The target was a GST N-terminal domain-containing protein.

Target sequence: MALTFYHVEWCPECLIVRDKLEELGVPYESVIVPDLRPLRKKVFEVSGQYYVPVLKDGDKVLSETRDILSYLETTYGSKAARS

Starting nanobody sequence, numbered sequentially along the chain: EVQLLESGGGEVQPGGSLRLSCAASGFDSSSYVNSWYRQAPGKQREWVSTISTKGTTYYAESVKGRFTISRDNAKNTLYLQMSSLRAEDTAVYYCATLSDIFEGDGTYELIYYWGQGTLVTVKP

This is the structural model for those sequences.
Amino acid sequence: MALTFYHVEWCPECLIVRDKLEELGVPYESVIVPDLRPLRKKVFEVSGQYYVPVLKDGDKVLSETRDILSYLETTYGSKAARS
Amino acid sequence: EVQLLESGGGEVQPGGSLRLSCAASGFDSSSYVNSWYRQAPGKQREWVSTISTKGTTYYAESVKGRFTISRDNAKNTLYLQMSSLRAEDTAVYYCATLSDIFEGDGTYELIYYWGQGTLVTVKP
């Protein structure tokens, strides 16, 4: 399980995803990227676009916040809630 | 129903101060991420400041040291204290709240709520 999260600390959508990751207790590598979109080379390399948040889980890359939240809940949420 | 009502805008001389308020109803503002944005004439809306659910504050570089975001949980109200105002701070200021809604089938919906805006004019 090798989650990598590309984010900007102040970004409201990034804050929601970080809170979800911490709520679920899912370990992840935090990659904080520049505030200015054209400088976010790492985000472009992973996702083909410059917006954050982006979550990488192995070969799977998610760049829509609702998809990231849904993925985290369905992949980790029921195990955490029922374990 | 979520509603956000801004107030406190007006005209001010350079170097002056204003405090903007954003009264929230329909949700507990401390449970969501709260932000201020602004839009100057002819420009795109830009981010100004964010306060997290834990109370951590963030500021755009252009306003650091001059603006302070805060929240009064008892009044369910978000504030932006602005000081050392400059002509480039002239804009309509909006408060915003980002809500994530769990749909029950494992999916989420994201909704931004915006106030109507309050005009801040810093005279030349």

All structures and binding effects described here were model predictions, and experiments might show otherwise.

The first round introduced D28T in CDR1 and D100A in CDR3 of the binder. D28 had no persistent contact with the target, while D100 lay against target I16. Compared with the starting design, the pair was computed to be positive for binding. T28 remained out of contact, and A100 kept I16, which binder V33 now also reached, although binder L110 lost target E13. Removing a carboxylate from beside a hydrophobic side chain may have helped, but the substitutions were not tested separately. This variant became the template, the best design so far and the basis for further substitutions.

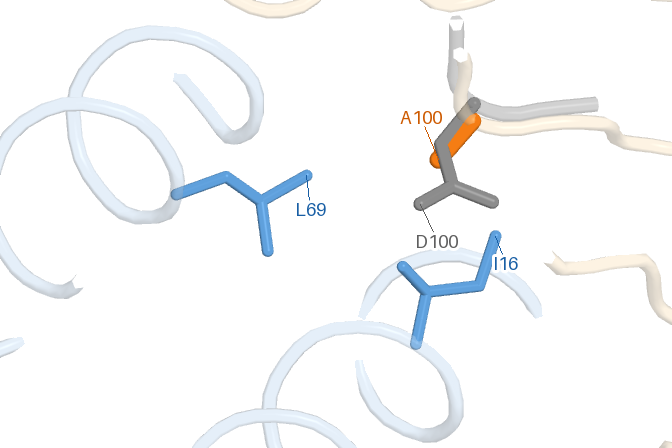
Binder D100A is shown with target I16 and L69, with the old side chain in gray, the new one in orange and target residues in blue. The close-ups each come from a single predicted structure, whose polar contacts are dashed; the text follows the consensus of the predictions, so the two can differ.

Round 2 made T53R in CDR2, where the threonine only grazed target D19. Carrying T53R, the modelled complex appeared more stable than the template. R53 also made only marginal contact with D19, and binder L110 regained target E13. A positive charge near the aspartate may have been favorable, although no salt bridge was seen. T53R was carried forward.

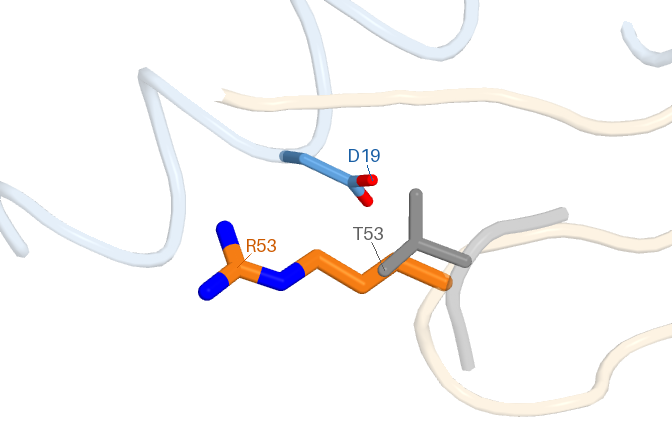
Binder T53R is shown with target D19.

Round 3 changed the binder by S31V in CDR1 and Y58N in CDR2. S31 had brushed target I16, and Y58 had rested against target E9, W10 and L15. The predicted outcome was a decline in binding. V31 stayed at the edge of I16, while N58 retained only W10 and binder T50 met L15. The small amide probably could not cover the surface spanned by the ring, though S31V may have contributed. Neither substitution was kept.

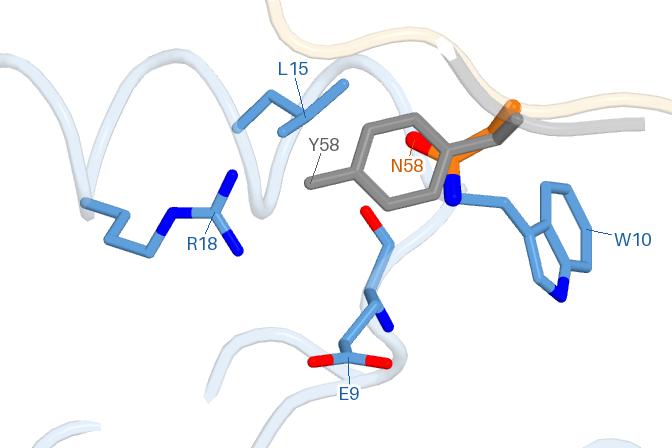
Binder Y58N is shown with target E9, W10, L15 and R18.

Round 4 paired Y58L with L110F in CDR3. The tyrosine had contacted target E9, W10 and L15, and the leucine target E13, T65 and R66. With these substitutions, the binder's predicted hold on the target loosened sharply. L58 no longer reached L15, F110 exchanged E13 for target L69, and binder Y112 lost its packing against E13. Disturbing two separate patches could explain the size of the loss, but the share of each was unresolved. The template was retained.

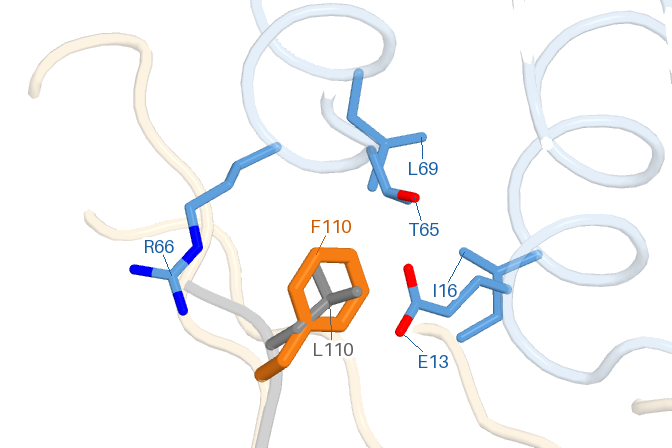
Binder L110F is shown with target E13, I16, T65, R66 and L69.

Round 5 tested F102L in CDR3, where the phenylalanine leaned on target E73. The variant showed essentially unchanged binding in the prediction. L102 preserved the E73 contact, while binder Y108 stopped packing against target S70. An aliphatic side chain apparently served as well as the ring, but with no clear gain, F102 stayed.

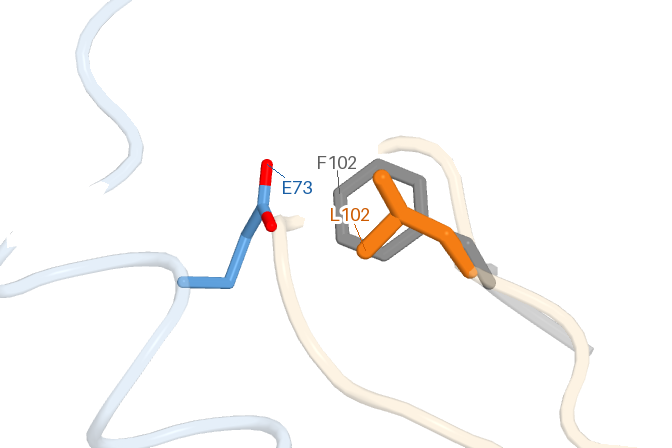
Binder F102L is shown with target E73.

Round 6 made Y32V in CDR1, at a residue in glancing contact with target I16. The variant's affinity was estimated to be close to that of the template. V32 had no lasting contact with the target, suggesting that the ring had added little at the interface. The substitution was not adopted.

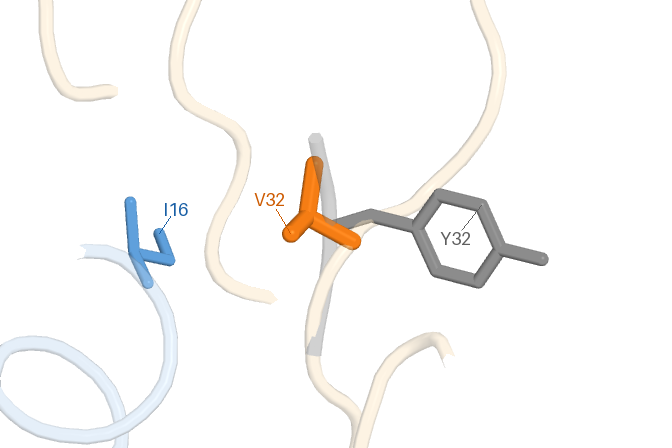
Binder Y32V is shown with target I16.

Round 7 combined K54N and Y58K in CDR2. K54 had formed a salt bridge with target E22, and Y58 had covered target E9, W10 and L15. Against the template, the computed effect on binding was negative. N54, binder S52 and the backbone of binder R53 formed hydrogen bonds to target D19. K58 kept E9 and W10 and formed a salt bridge with E9, but left L15 to binder T50 and sat near target R18. Repulsion from R18, lost ring packing or the missing E22 bridge may have outweighed the new polar contacts. Both substitutions were discarded.

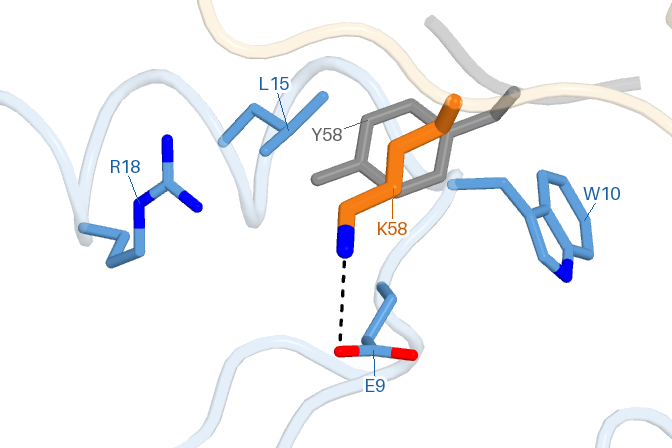
Binder Y58K is shown with target E9, W10, L15 and R18.

Round 8 introduced L110Y alone, replacing the leucine that lay against target E13, T65 and R66. Carrying it, the modelled complex appeared far less stable than the template. Y110 kept all three contacts and added a hydrogen bond to E13, while binder Y108 lost its packing on target S70. These contacts did not explain so large a loss, though the site may accommodate an aromatic ring poorly. L110 was retained.

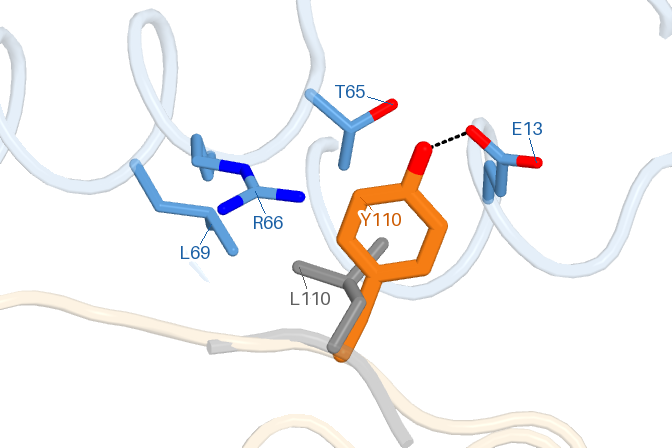
Binder L110Y is shown with target E13, T65, R66 and L69.

In round 9, the change was L110Q, at the same leucine beside target E13, T65 and R66. The predicted result was a decline in binding. Q110 hydrogen-bonded to E13 and the R66 backbone but packed only against T65, and binder Y108 again lost its packing on target S70. Together with the aromatic variants, this suggested that a moderately sized aliphatic side chain mattered more here than added hydrogen bonds. The template stood.

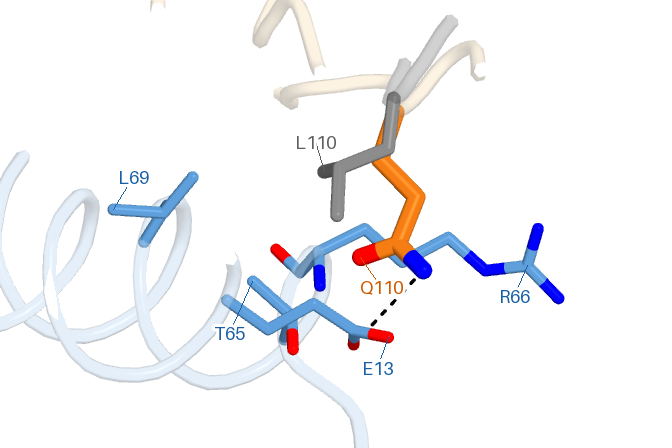
Binder L110Q is shown with target E13, T65, R66 and L69.

Round 10 tested Y108F in CDR3. Y108 had packed against target R66, L69 and S70, with a hydrogen bond to target K20 and a backbone hydrogen bond to S70. With Y108F, the binder's predicted hold was about the same. F108 made neither hydrogen bond and lay against L69, S70 and target E73, so those bonds seemed dispensable when a phenyl ring covered this helix. The template kept Y108.

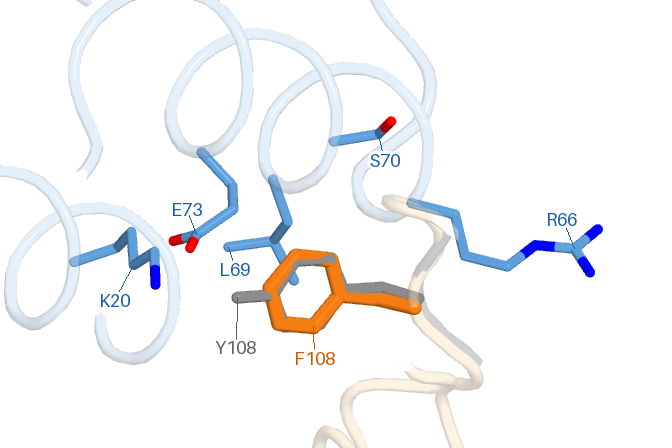
Binder Y108F is shown with target K20, R66, L69, S70 and E73.

Round 11 combined L98I and Y108S in CDR3. L98 had contacted target P12, E13 and I16, and Y108 target K20, R66, L69 and S70. The variant showed poorer predicted binding. I98 kept the leucine's partners, though binder V33 lost I16. S108 hydrogen-bonded to S70 and the R66 backbone but lacked the ring's packing, while binder F102 picked up K20 and L69. Loss of the ring was a plausible cause, although an effect of the branched isoleucine could not be excluded. Neither was carried forward.

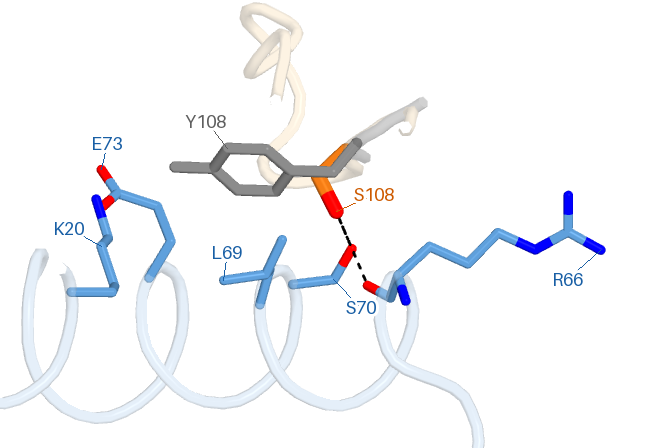
Binder Y108S is shown with target K20, R66, L69, S70 and E73.

Round 12 made Y58I and Y108W, replacing the tyrosine on target E9, W10 and L15 and the one on target K20, R66, L69 and S70. Affinity was estimated to be lower than that of the template. I58 kept E9 and W10 but missed L15, and W108 packed against all four former partners without hydrogen bonds. The missing L15 contact echoed earlier substitutions at position 58, but the larger indole may also have fitted less well. The template was unchanged.

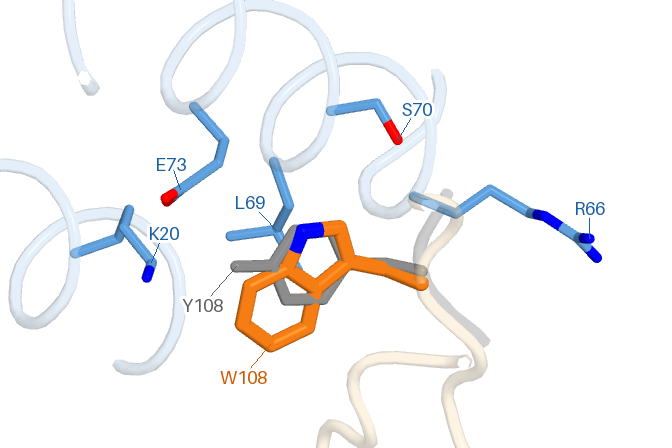
Binder Y108W is shown with target K20, R66, L69, S70 and E73.

Round 13 paired K54N, at the lysine bridged to target E22, with Y58V, at the ring over target E9, W10 and L15. Relative to the template, the pair was computed to be negative for binding. N54 packed against and hydrogen-bonded to target D19, and V58 held only W10. Binder T50 reached L15 and binder T56 engaged target R18, but these gains apparently did not replace what the original residues had supplied. The pair was set aside.

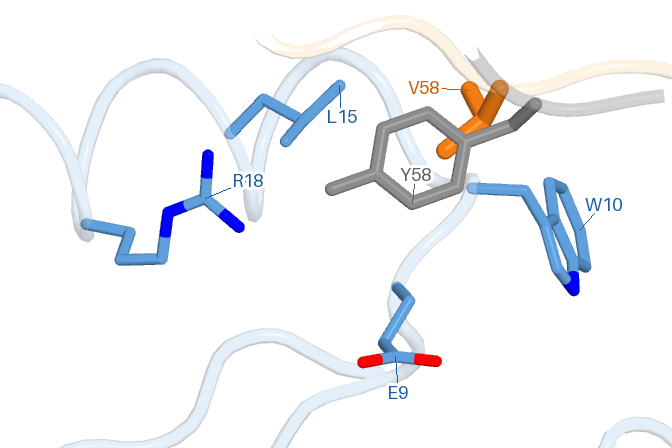
Binder Y58V is shown with target E9, W10, L15 and R18.

Round 14 introduced S29L in CDR1 and S99G in CDR3, where neither serine had a persistent target contact. Carrying both, the modelled complex appeared more stable than the template. L29 remained out of contact and G99 just brushed target I16, but binder R53 now packed against target D19 and formed a salt bridge with it. The benefit may have come indirectly through loop shape and could not be assigned to either substitution. Both entered the template.

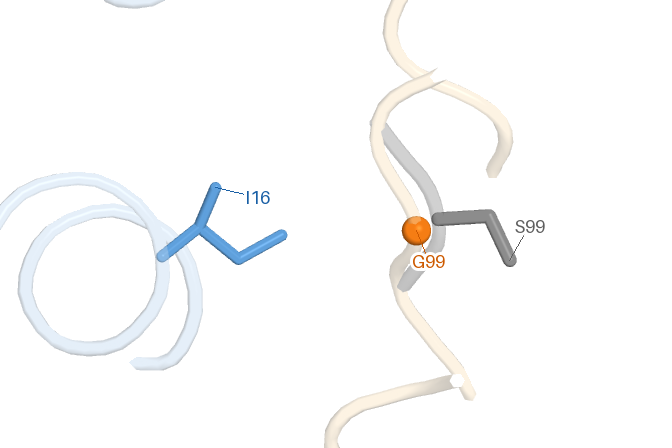
Binder S99G is shown with target I16.

Round 15 altered the binder by R53S and L98Y. R53 had been paired with target D19, and L98 had sat against target P12, E13 and I16. The predicted outcome was a large decline. S53 made a hydrogen bond to D19 in place of the salt bridge, Y98 retained only P12, and binder Y108 lost its backbone hydrogen bond to target S70. Lost charge pairing and a poorly fitting ring may both have contributed. Neither substitution was kept.

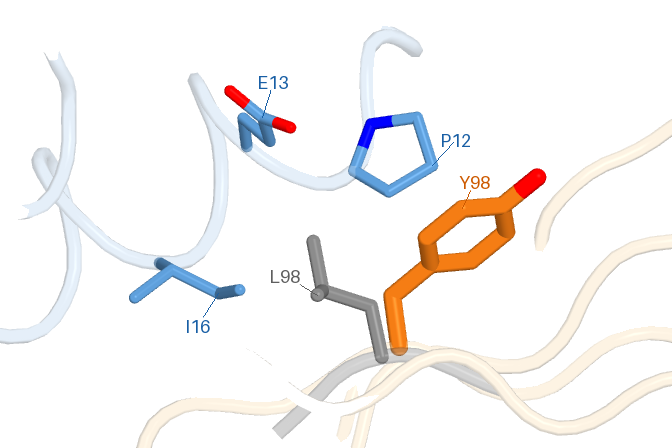
Binder L98Y is shown with target P12, E13 and I16.

Round 16 made F102L and E103L in CDR3. F102 had touched target E73, whereas E103 had no regular partner on the target. With this pair, the predicted hold was essentially unchanged. L102 kept E73, L103 stayed out of contact, and binder Y108 traded packing on target S70 for target K20. Both positions seemed tolerant of leucine, but the template was not replaced.

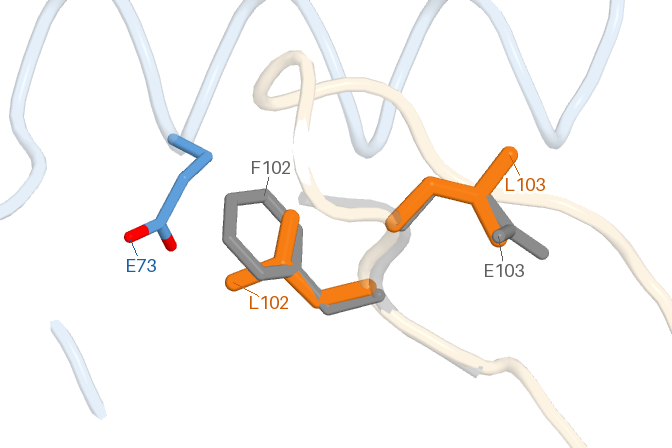
Binder F102L and E103L are shown with target E73.

Round 17 combined R53N and Y108H. R53 had bridged to target D19, and Y108 had contacted target K20, R66, L69, S70 and E73. The variant showed much poorer predicted binding. N53 scarcely reached D19, while H108 kept L69 and E73 and hydrogen-bonded to S70 but lost K20 and R66. The missing salt bridge and the smaller, more polar ring were both possible causes. The template was retained.

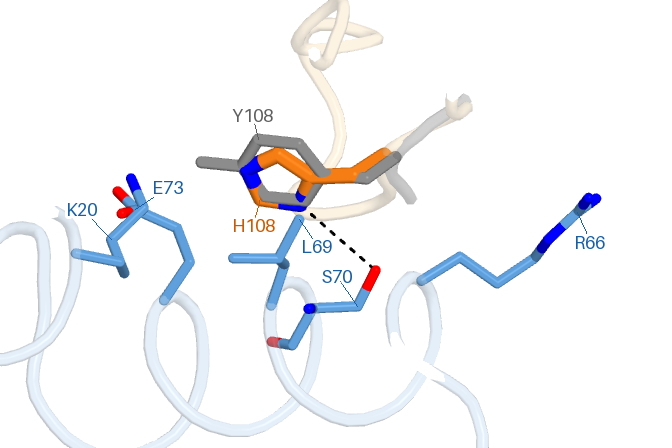
Binder Y108H is shown with target K20, R66, L69, S70 and E73.

Round 18 restored two starting residues through R53T and G99S. R53 had formed the salt bridge with target D19, and G99 had grazed target I16. The variant's affinity was estimated to be below that of the template. T53 only skimmed D19, and S99 remained marginal to I16. This agreed with the advantage of arginine in round 2, although G99S may have shared in the loss. R53 and G99 stayed.

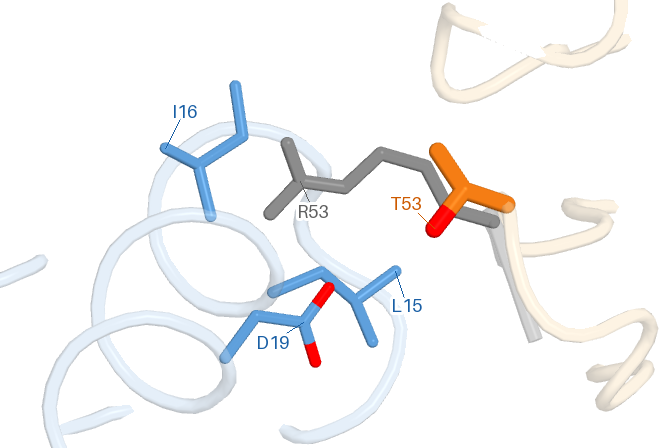
Binder R53T is shown with target L15, I16 and D19.

Round 19 paired L98Y, at the leucine on target P12, E13 and I16, with F102P, at the ring on target E73. Against the template, the computed effect was negative for binding. Y98 again held only P12, and P102 made no stable contact. Binder R53 and L110 lost packing on target D19 and E13, respectively, and binder Y108 lost its backbone hydrogen bond to target S70. A bulky tyrosine or a restrictive proline may have displaced CDR3. The pair was not adopted.

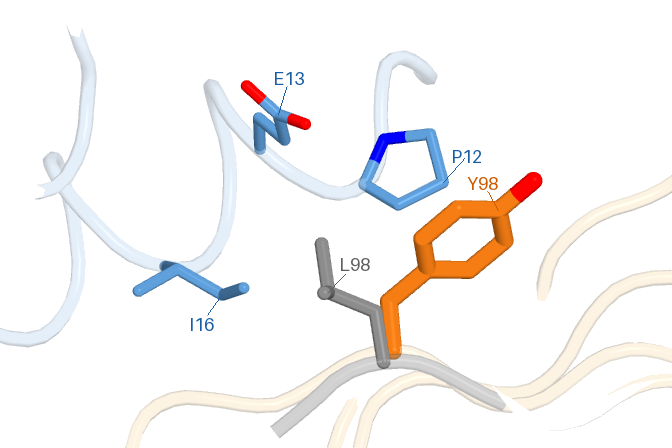
Binder L98Y is shown with target P12, E13 and I16.

The best design was the template from round 14, carrying D28T, S29L, T53R, S99G and D100A. It was predicted to bind far better than the starting nanobody, and its interface was modelled with confidence.

Final sequence: EVQLLESGGGEVQPGGSLRLSCAASGFTLSSYVNSWYRQAPGKQREWVSTISRKGTTYYAESVKGRFTISRDNAKNTLYLQMSSLRAEDTAVYYCATLGAIFEGDGTYELIYYWGQGTLVTVKP

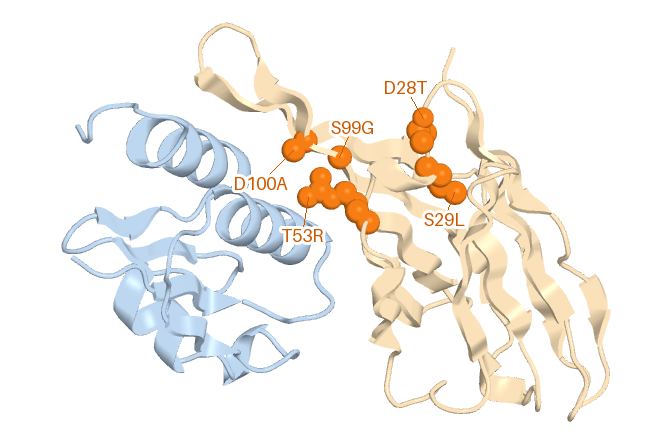
The whole final complex is shown with the target in pale blue, the binder in pale orange and side chains that differ from the start as orange spheres.

Overall, the predictions favored a binder that covered two target patches with closely fitting, largely hydrophobic side chains. On the first, from target E9 to I16, they favored tyrosine at binder position 58 and leucine at 98, supported by binder V33, W47, T50, S52 and Y112. Every replacement of Y58 lost its contact with target L15, although neither 58 nor 98 was varied alone. On the second, from target T65 to E73, they favored leucine at binder position 110 and tyrosine or phenylalanine at 108. Position 102 accepted phenylalanine or leucine, and binder E109 formed a salt bridge with target R66.

Arginine was preferred at binder position 53, opposite target D19. Small, uncharged residues at binder positions 99 and 100 accompanied predicted gains, though only in paired substitutions. The predictions argued against aromatic residues or glutamine at 110 and, less directly, against tyrosine at 98, serine or histidine at 108, and removal of the ring at 58. New hydrogen bonds did not rescue variants that gave up this packing.